Client: The target is an HU domain-containing protein from an unclassified Prevotella, possibly just one domain of it. Where does the minibinder sit?

Consultant: It lies against a largely helical surface, with neighbouring loops and strands. All structures and effects on binding discussed here are computed, and none has been measured.

Client: Here is the target sequence: MKYTLVMRGNPRYPERSKKAYACAQYEKTLSVDELIDHIVSHGSSFRKGDYKAIISTLAEAMAEMMAEGYKIDLAEMGKFYPTLDCNGADTMAEFNPDKHIKSVKVNWEPGDDFKNLKDKITFREDLTRRLQKDALKADMEKWDK

And here is the starting binder: DKFEEIREFFKEELERFKKTSKNKKKVKKFERLFKKFEKNFDKYEKDEKKGKGTALKKLKLIEALAAVLAFMILVPAN

Predicted complex (target, then binder):
């Protein structure tokens, strides 16, 4: 995984505590078709079209079941469940879902295969940001002369 | 029926996996997941034919479907 470095301070003490932090740099967003191509390259015998149809069917069914108040256990993929984002009512008797429930959030509790990714990653710096910063600094020093 | 098409696809992929995989533990796991999916599919279809489809049986079918799909995505054949 590529990362870039950025200096960030504590907003309370910006000059005293700047530190370097890593930002993830993504290669791309894979389509379903591109992901299936990767799976097939590992010796899988799966047909692309069937995967896309299955994923679409699963997504539709998951949304329907969560709207009915179910949590969904997708095994190795993890769990999906809705939660409510609410304003408070002064009393329980005054609670009105149309008024007080602002939105429903869909949450994902990742399965075990998505845990400990750090141990599975080879990190490497994308030097683009640092090289641009060093070039600007060199230009400023030249200009000061 | 979308679920019937998915069942046939999983069955075909299981049979192919049994012929090509050297890992008996992976084959047994795939067979177990597929059998659970078929059991829940049969229960769901029985209720749909009677017009009594229940949300819980559909949920169990969806969860069993997702378990087979996750195995196929996350577990390499070799």
């Amino acid at each position: 995984m590529k990362y870039t470095l950025v200096m960030r301070g504590n907003p309370r003490y910006p000059e005293r505590s700047k530190k370097a932090y890593a930002c993830a740099q993504y290669e791309k967003t894979l389509s379903v078709d591109e992901l299936i191509d990767h799976i097939v390259s590992h010796g899988s015998s799966f047909r692309k079209g069937d995967y896309k149809a299955i994923i679409s069917t699963l997504a539709e069914a998951m949304a329907e079941m969560m709207a009915e108040g179910y949590k969904i256990d997708l095994a190795e993929m993890g769990k999906f469940y809705p939660t409510l984002d609410c304003n408070g009512a002064d009393t329980m008797a005054e609670f009105n879902p149309d008024k007080h429930i602002k939105s429903v959030k869909v949450n994902w509790e990742p399965g075990d295969d998505f845990k400990n990714l750090k141990d599975k990653i080879t990190f490497r710096e994308d030097l683009t940001r640092r090289l641009q910063k060093d070039a600007l600094k060199a230009d400023m020093e030249k200009w000061d002369k | 029926d979308k679920f019937e098409e998915i069942r046939e696809f999983f069955k075909e992929e299981l049979e192919r996996f049994k012929k090509t995989s050297k890992n008996k533990k992976k084959v047994k796991k795939f067979e177990r997941l597929f059998k659970k999916f078929e059991k829940n599919f049969d229960k769901y279809e029985k209720d749909e034919k009677k017009g009594k489809g229940t949300a819980l049986k559909k949920l169990k079918l969806i969860e069993a479907l997702a378990a087979v799909l996750a195995f196929m995505i996350l577990v390499p054949a070799n």

What happens with E63R in the binder's helix 3?

Consultant: E63 rests against target D73 and hydrogen-bonds to its backbone. The replacement is predicted to be strongly deleterious. No reliable pose emerges, but the longer, positive arginine probably cannot reproduce glutamate's backbone bond.

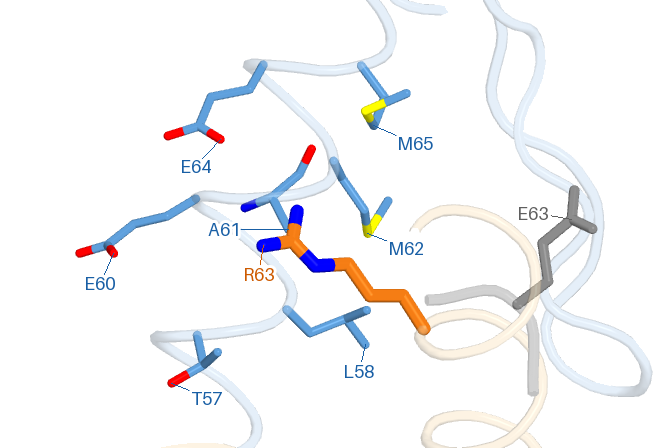
E63R laid onto the earlier pose near target E60, A61 and E64, with the old side chain gray, the new one orange and target residues blue. Here and below, any dashes link polar atoms that lie close in one sampled model; the discussion ignores those that don't recur across predictions.

Client: What about L59N/A67S?

Consultant: L59 lies against target Y70, while A67 only grazes target A75. The pair is expected to hurt, and the binder's placement becomes uncertain. Both positions turn polar, which may weaken hydrophobic packing, though neither can be blamed alone.

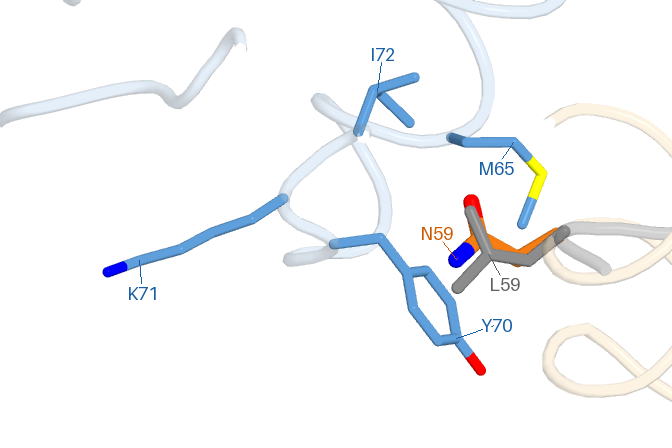
L59N beside target M65, Y70, K71 and I72.

Client: How does A70Q fare?

Consultant: Binder A70, in helix 3, touches target M77. This replacement is predicted to improve binding. Glutamine meets target E76 and hydrogen-bonds to the backbone of target L74, suggesting that its amide reaches a polar group that alanine cannot use. This variant becomes the working design, the basis for further comparison.

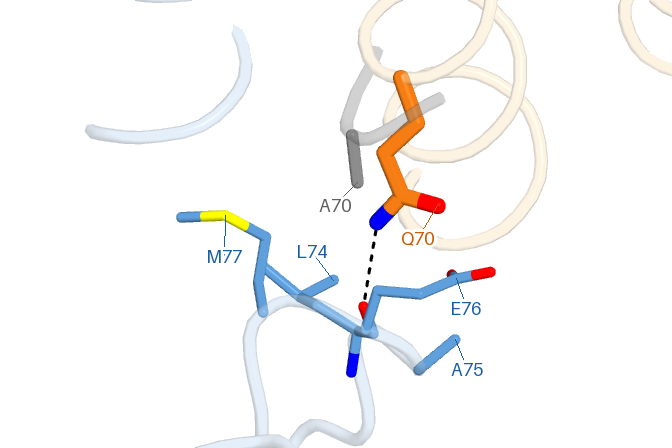
A70Q with target L74, A75, E76 and M77.

Client: And E13Y, in helix 1?

Consultant: E13 sits against target D50, close to a like charge. Tyrosine is predicted to impair binding. It contacts target S45 and F46, but binder R16 loses its hydrogen bond to the S45 backbone, and binder I6 and F10 lose some packing. The bulky ring may shift the helix, outweighing any relief of repulsion.

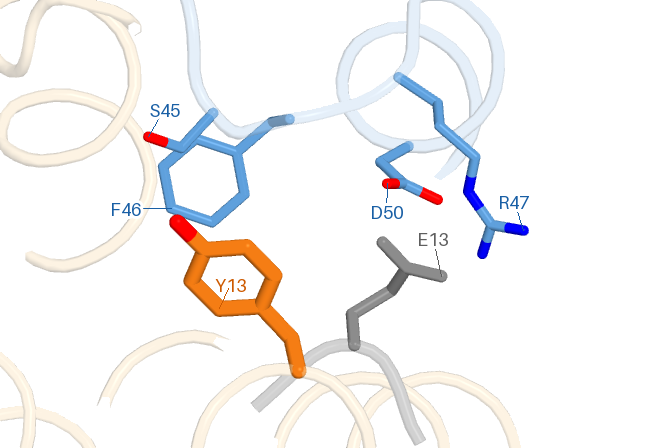
E13Y near target S45, F46, R47 and D50.

Client: What does I6G do?

Consultant: I6, also in helix 1, nestles among target A53, I54 and T57. By the model, this variant is less likely to bind. Glycine keeps no stable contact, and binder F3 and F10 lose their target packing too. Removing the side chain probably leaves a gap, and glycine may also loosen the helix.

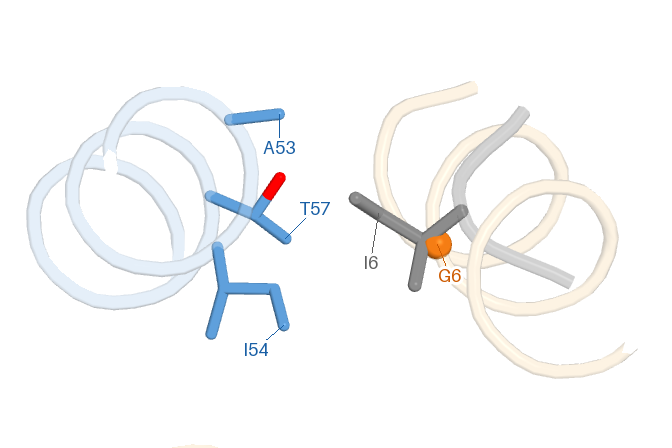
I6G facing target A53, I54 and T57.

Client: How about F30I?

Consultant: F30 reaches from helix 2 to target F46, a loop residue. The replacement is expected to hurt badly. The complex has no dependable pose, so I can only infer that a shorter, branched side chain fails to replace the contact between aromatic rings, or disturbs the binder's fold.

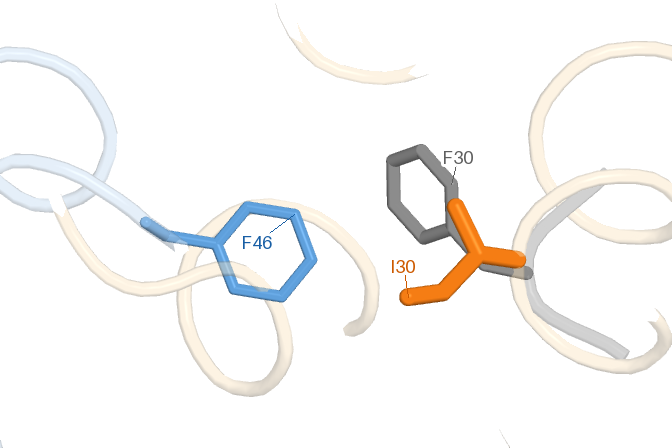
F30I laid onto the earlier pose beside target F46.

Client: What is the prediction for K58M?

Consultant: K58, in helix 3, leans on target M65. The replacement is predicted to be neutral. Methionine keeps that contact, which suggests that a long, flexible side chain serves here with or without a charge. The working design retains lysine.

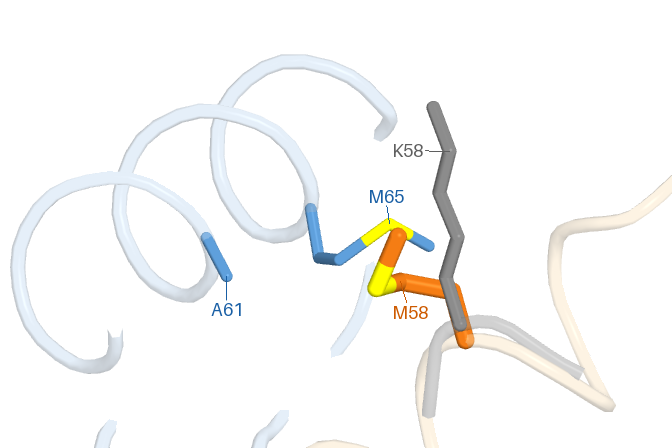
K58M with target A61 and M65.

Client: And F10K?

Consultant: F10, in helix 1, touches target D50 and I54. By the model, the variant is about as likely to bind as the working design. Lysine still meets I54, presumably through its hydrocarbon stem. Binder T20 gains a hydrogen bond to target S45 as binder R16 loses its own, so the changes may balance. F10 stays.

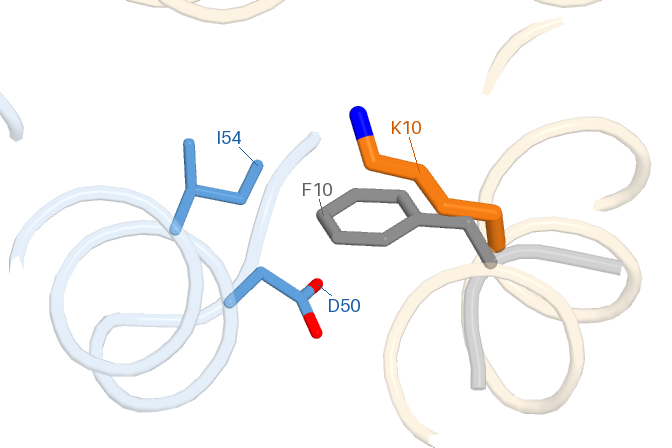
F10K next to target D50 and I54.

Client: What comes of F9L/L65K?

Consultant: F9 in helix 1 contacts target D50, and L65 in helix 3 contacts target L58. Together the replacements are predicted to impair binding severely, leaving no trustworthy pose. Burying lysine's charge against a leucine is a plausible cause, but the variant does not separate that from F9L.

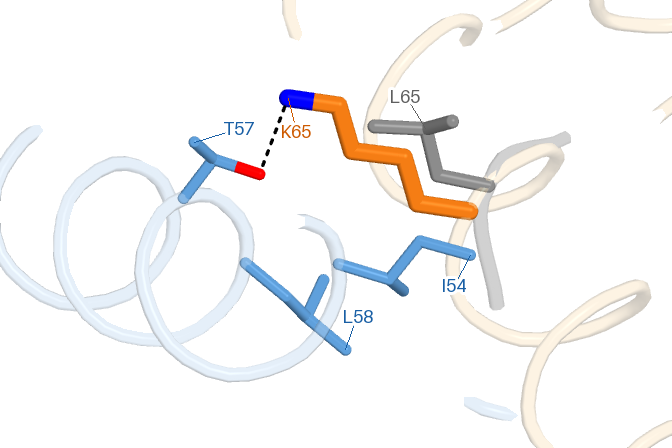
L65K near target I54, T57 and L58.

Client: What about E13M/L59N?

Consultant: E13 lies beside target D50, and L59 rests on target M65 and Y70. This combination is predicted to be highly deleterious, and its binding geometry is unresolved. Both variants containing L59N fare poorly, hinting that this patch prefers a hydrophobic partner, although each carries another replacement.

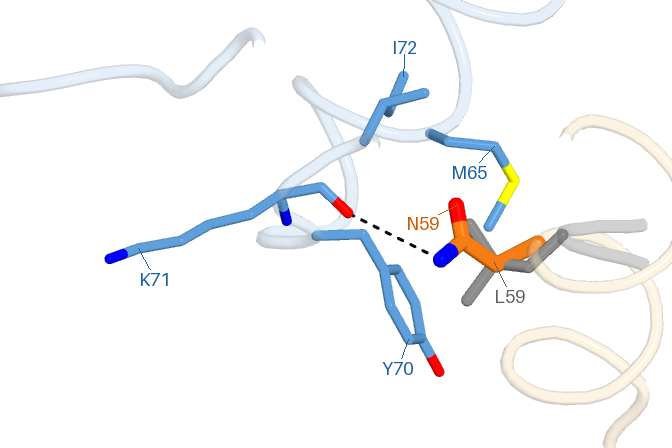
L59N with target M65, Y70, K71 and I72.

Client: How does P76Y turn out?

Consultant: P76, in the loop after helix 3, only brushes target H42 and G43. Tyrosine makes the design far less likely to bind, by the model. There is no reliable pose, and proline's faint contacts do not explain the loss. Its rigid backbone may help shape the binder's tail.

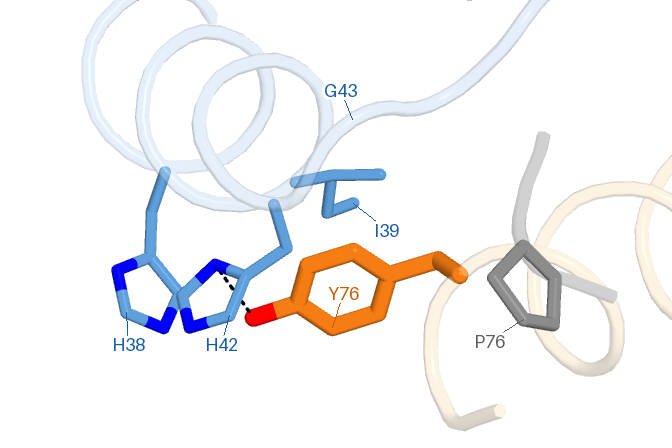
P76Y near target H38, I39, H42 and G43.

Client: And F10V/Q70V?

Consultant: F10 touches target D50 and I54, while Q70 meets target E76 and bonds to the backbone of target L74. The pair is expected to hurt greatly, with no clear placement for the binder. Valine's side chain cannot make glutamine's hydrogen bond, but its shorter reach at binder position 10 could also contribute.

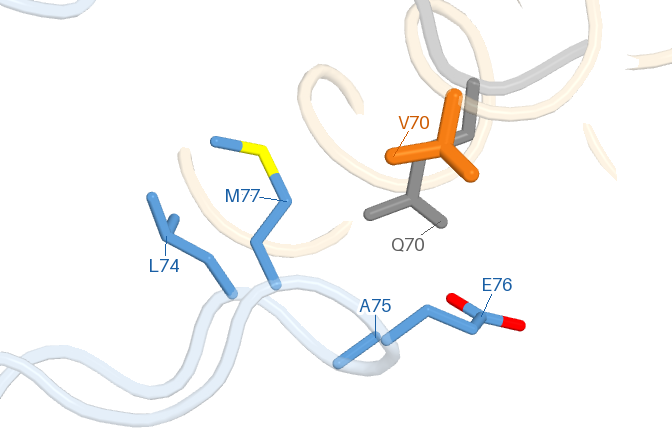
Q70V beside target L74, A75, E76 and M77.

Client: What happens with A55L?

Consultant: A55, in helix 3, sits against target Y70. Leucine is predicted to be strongly deleterious. It spreads across target M65, E68 and Y70, while contacts shift elsewhere: binder K2, I6 and F10 lose some, and binder F9, L69 and Q70 gain others. The local contacts do not explain the result, though leucine's branched bulk may seat the binder differently.

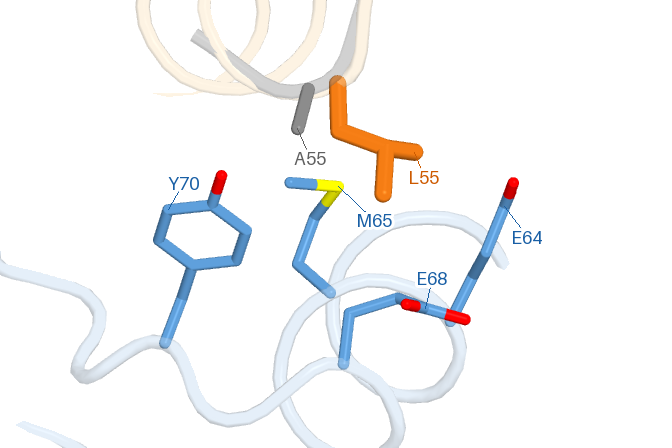
A55L among target E64, M65, E68 and Y70.

Client: How about Q70I?

Consultant: Q70 has its contact with target E76 and its hydrogen bond to the backbone of target L74. Isoleucine is predicted to impair binding sharply, and no convincing pose remains. Since glutamine also outperforms alanine, the likely preference here is for a long side chain with a polar tip.

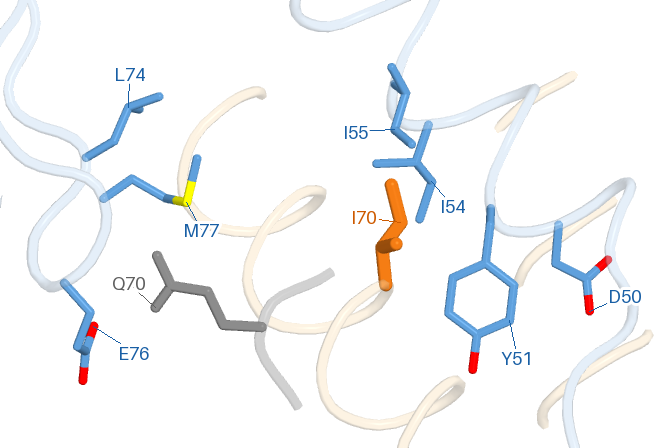
Q70I laid onto the earlier pose near target Y51, I54, L74, E76 and M77.

Client: What does F9I do?

Consultant: F9 rests against target D50. The replacement is expected to help. Isoleucine keeps D50 and adds target I54, while binder E13 gains packing with target F46 and a hydrogen bond to the backbone of target R47. Some contacts elsewhere disappear, but the smaller hydrophobic side chain may let helix 1 settle better. F9I joins A70Q in the working design.

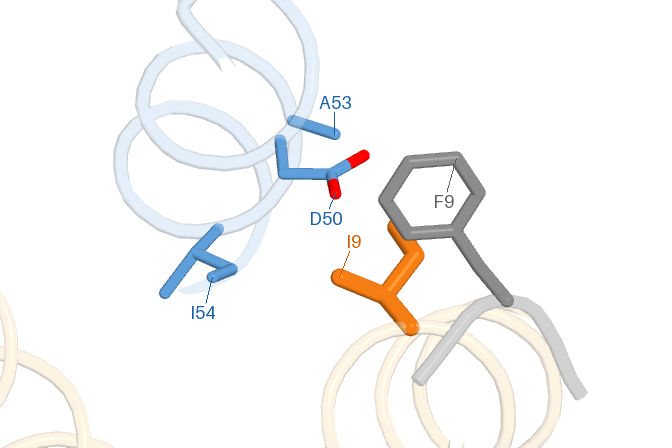
F9I facing target D50, A53 and I54.

Client: And I6K/I62L?

Consultant: I6 contacts target I54 and T57, and I62 in helix 3 contacts target A61. By the model, this variant is much less likely to bind. Lysine touches target A53 and hydrogen-bonds to T57 but leaves I54, while leucine meets target L58, A61, M62 and I72. Binder I9 also loses I54, and binder K58 loses its salt bridge to target E64. Poorer packing of helix 1 could be responsible, but neither replacement is isolated.

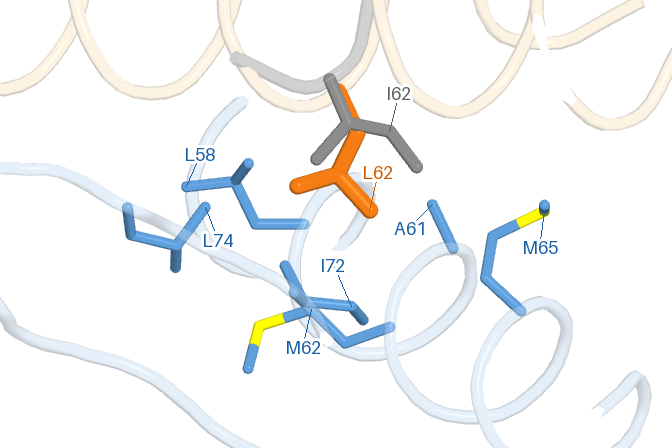
I62L among target L58, A61, M62 and I72.

Client: What is expected of L59F?

Consultant: L59 spans target M65 and Y70. Phenylalanine is predicted to be deleterious. It keeps Y70 but loses M65, and binder F3 comes away from target T57. Hydrophobicity alone seems insufficient, with leucine's shape probably fitting better than a flat ring.

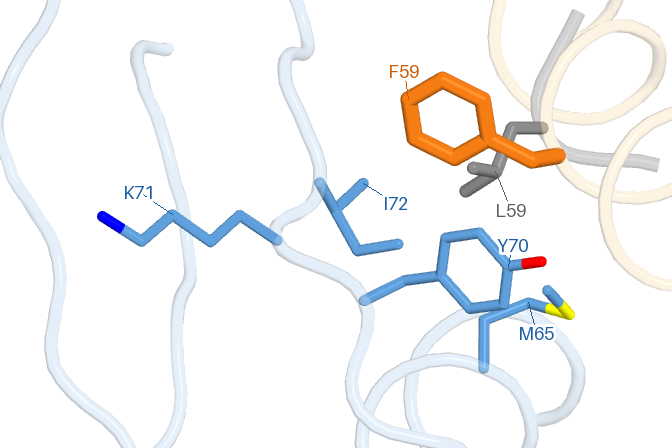
L59F beside target M65, Y70, K71 and I72.

Client: What about A55N/A77N?

Consultant: A55 touches target Y70, and A77 in the binder's tail shares a backbone hydrogen bond with target G43. The pair is predicted to be neutral. N55 contacts target M65 and Y70, and N77 touches and hydrogen-bonds to target S45 in place of G43. Binder L59 loses Y70, so gains and losses may cancel. The working design is unchanged.

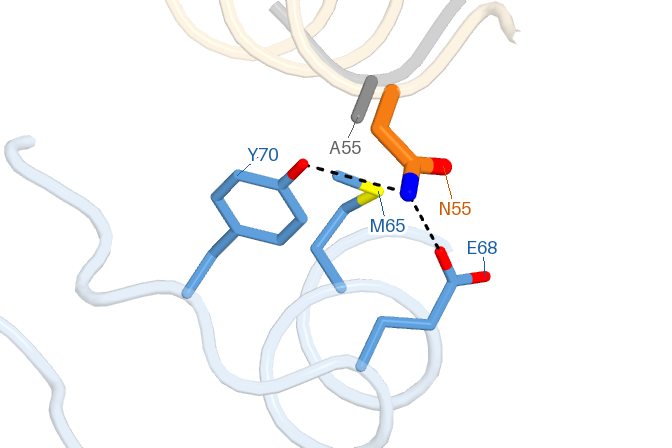
A55N near target M65, E68 and Y70.

Client: And A55N/L74K?

Consultant: A55 again starts against target Y70, while binder L74, in helix 3, has no persistent target contact. This pair is predicted to be beneficial. N55 rests on target M65 and Y70 and hydrogen-bonds to the latter, and K74 forms a salt bridge with target D113. The contrast with A55N/A77N points toward the salt bridge, but neither replacement appears alone, so both may contribute. Both enter the working design.

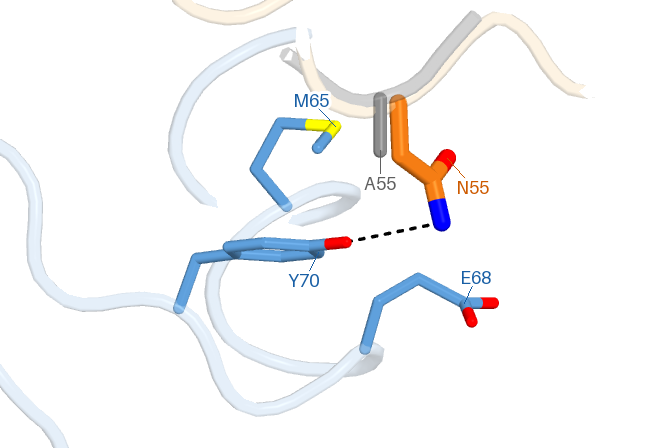
A55N with target M65, E68 and Y70.

Client: Which design is best overall?

Consultant: The one carrying F9I/A55N/A70Q/L74K, which by the model is far more likely to bind than the start and has a confidently predicted interface.

Its sequence is: DKFEEIREIFKEELERFKKTSKNKKKVKKFERLFKKFEKNFDKYEKDEKKGKGTNLKKLKLIEALAAVLQFMIKVPAN

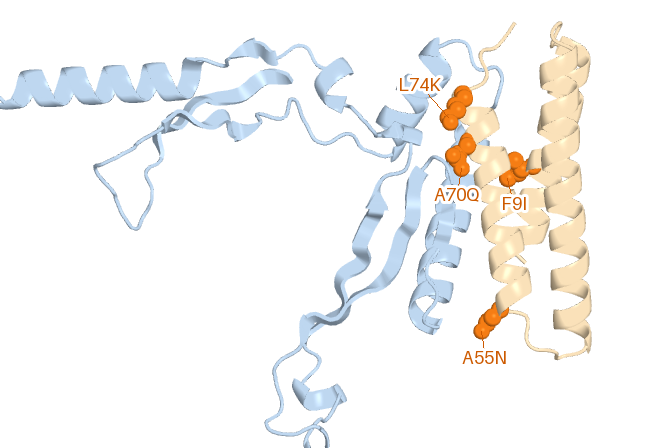
The whole final complex, with the target pale blue, the binder pale orange and the side chains of F9I/A55N/A70Q/L74K as orange spheres.

Client: So what does this target want from a binder?

Consultant: The predictions favor well-fitted aliphatic side chains over the target's helical surface. Binder I6 and I9 cover target I54, binder L65 and A66 meet target L58, and binder L59 and I62 cover target M65. Binder position 30 favors phenylalanine over isoleucine against target F46.

Around that core, they favor polar groups with specific partners: binder Q70 for the backbone of target L74, and the combination of binder N55 and K74 for target Y70 and D113. They also favor keeping binder E13, E63 and P76. There is more latitude at binder position 10, which tolerates lysine, and at 58, which tolerates methionine.

They disfavor glycine at binder position 6, aromatic rings at 13, 59 or 76, leucine at 55, arginine at 63 and isoleucine at 70. Lysine at 6 or 65 and asparagine at 59 are suspect too, though that evidence comes only from paired replacements. Extra local contact does not by itself improve predicted binding, so each side chain should suit its patch while leaving the rest of the interface well seated.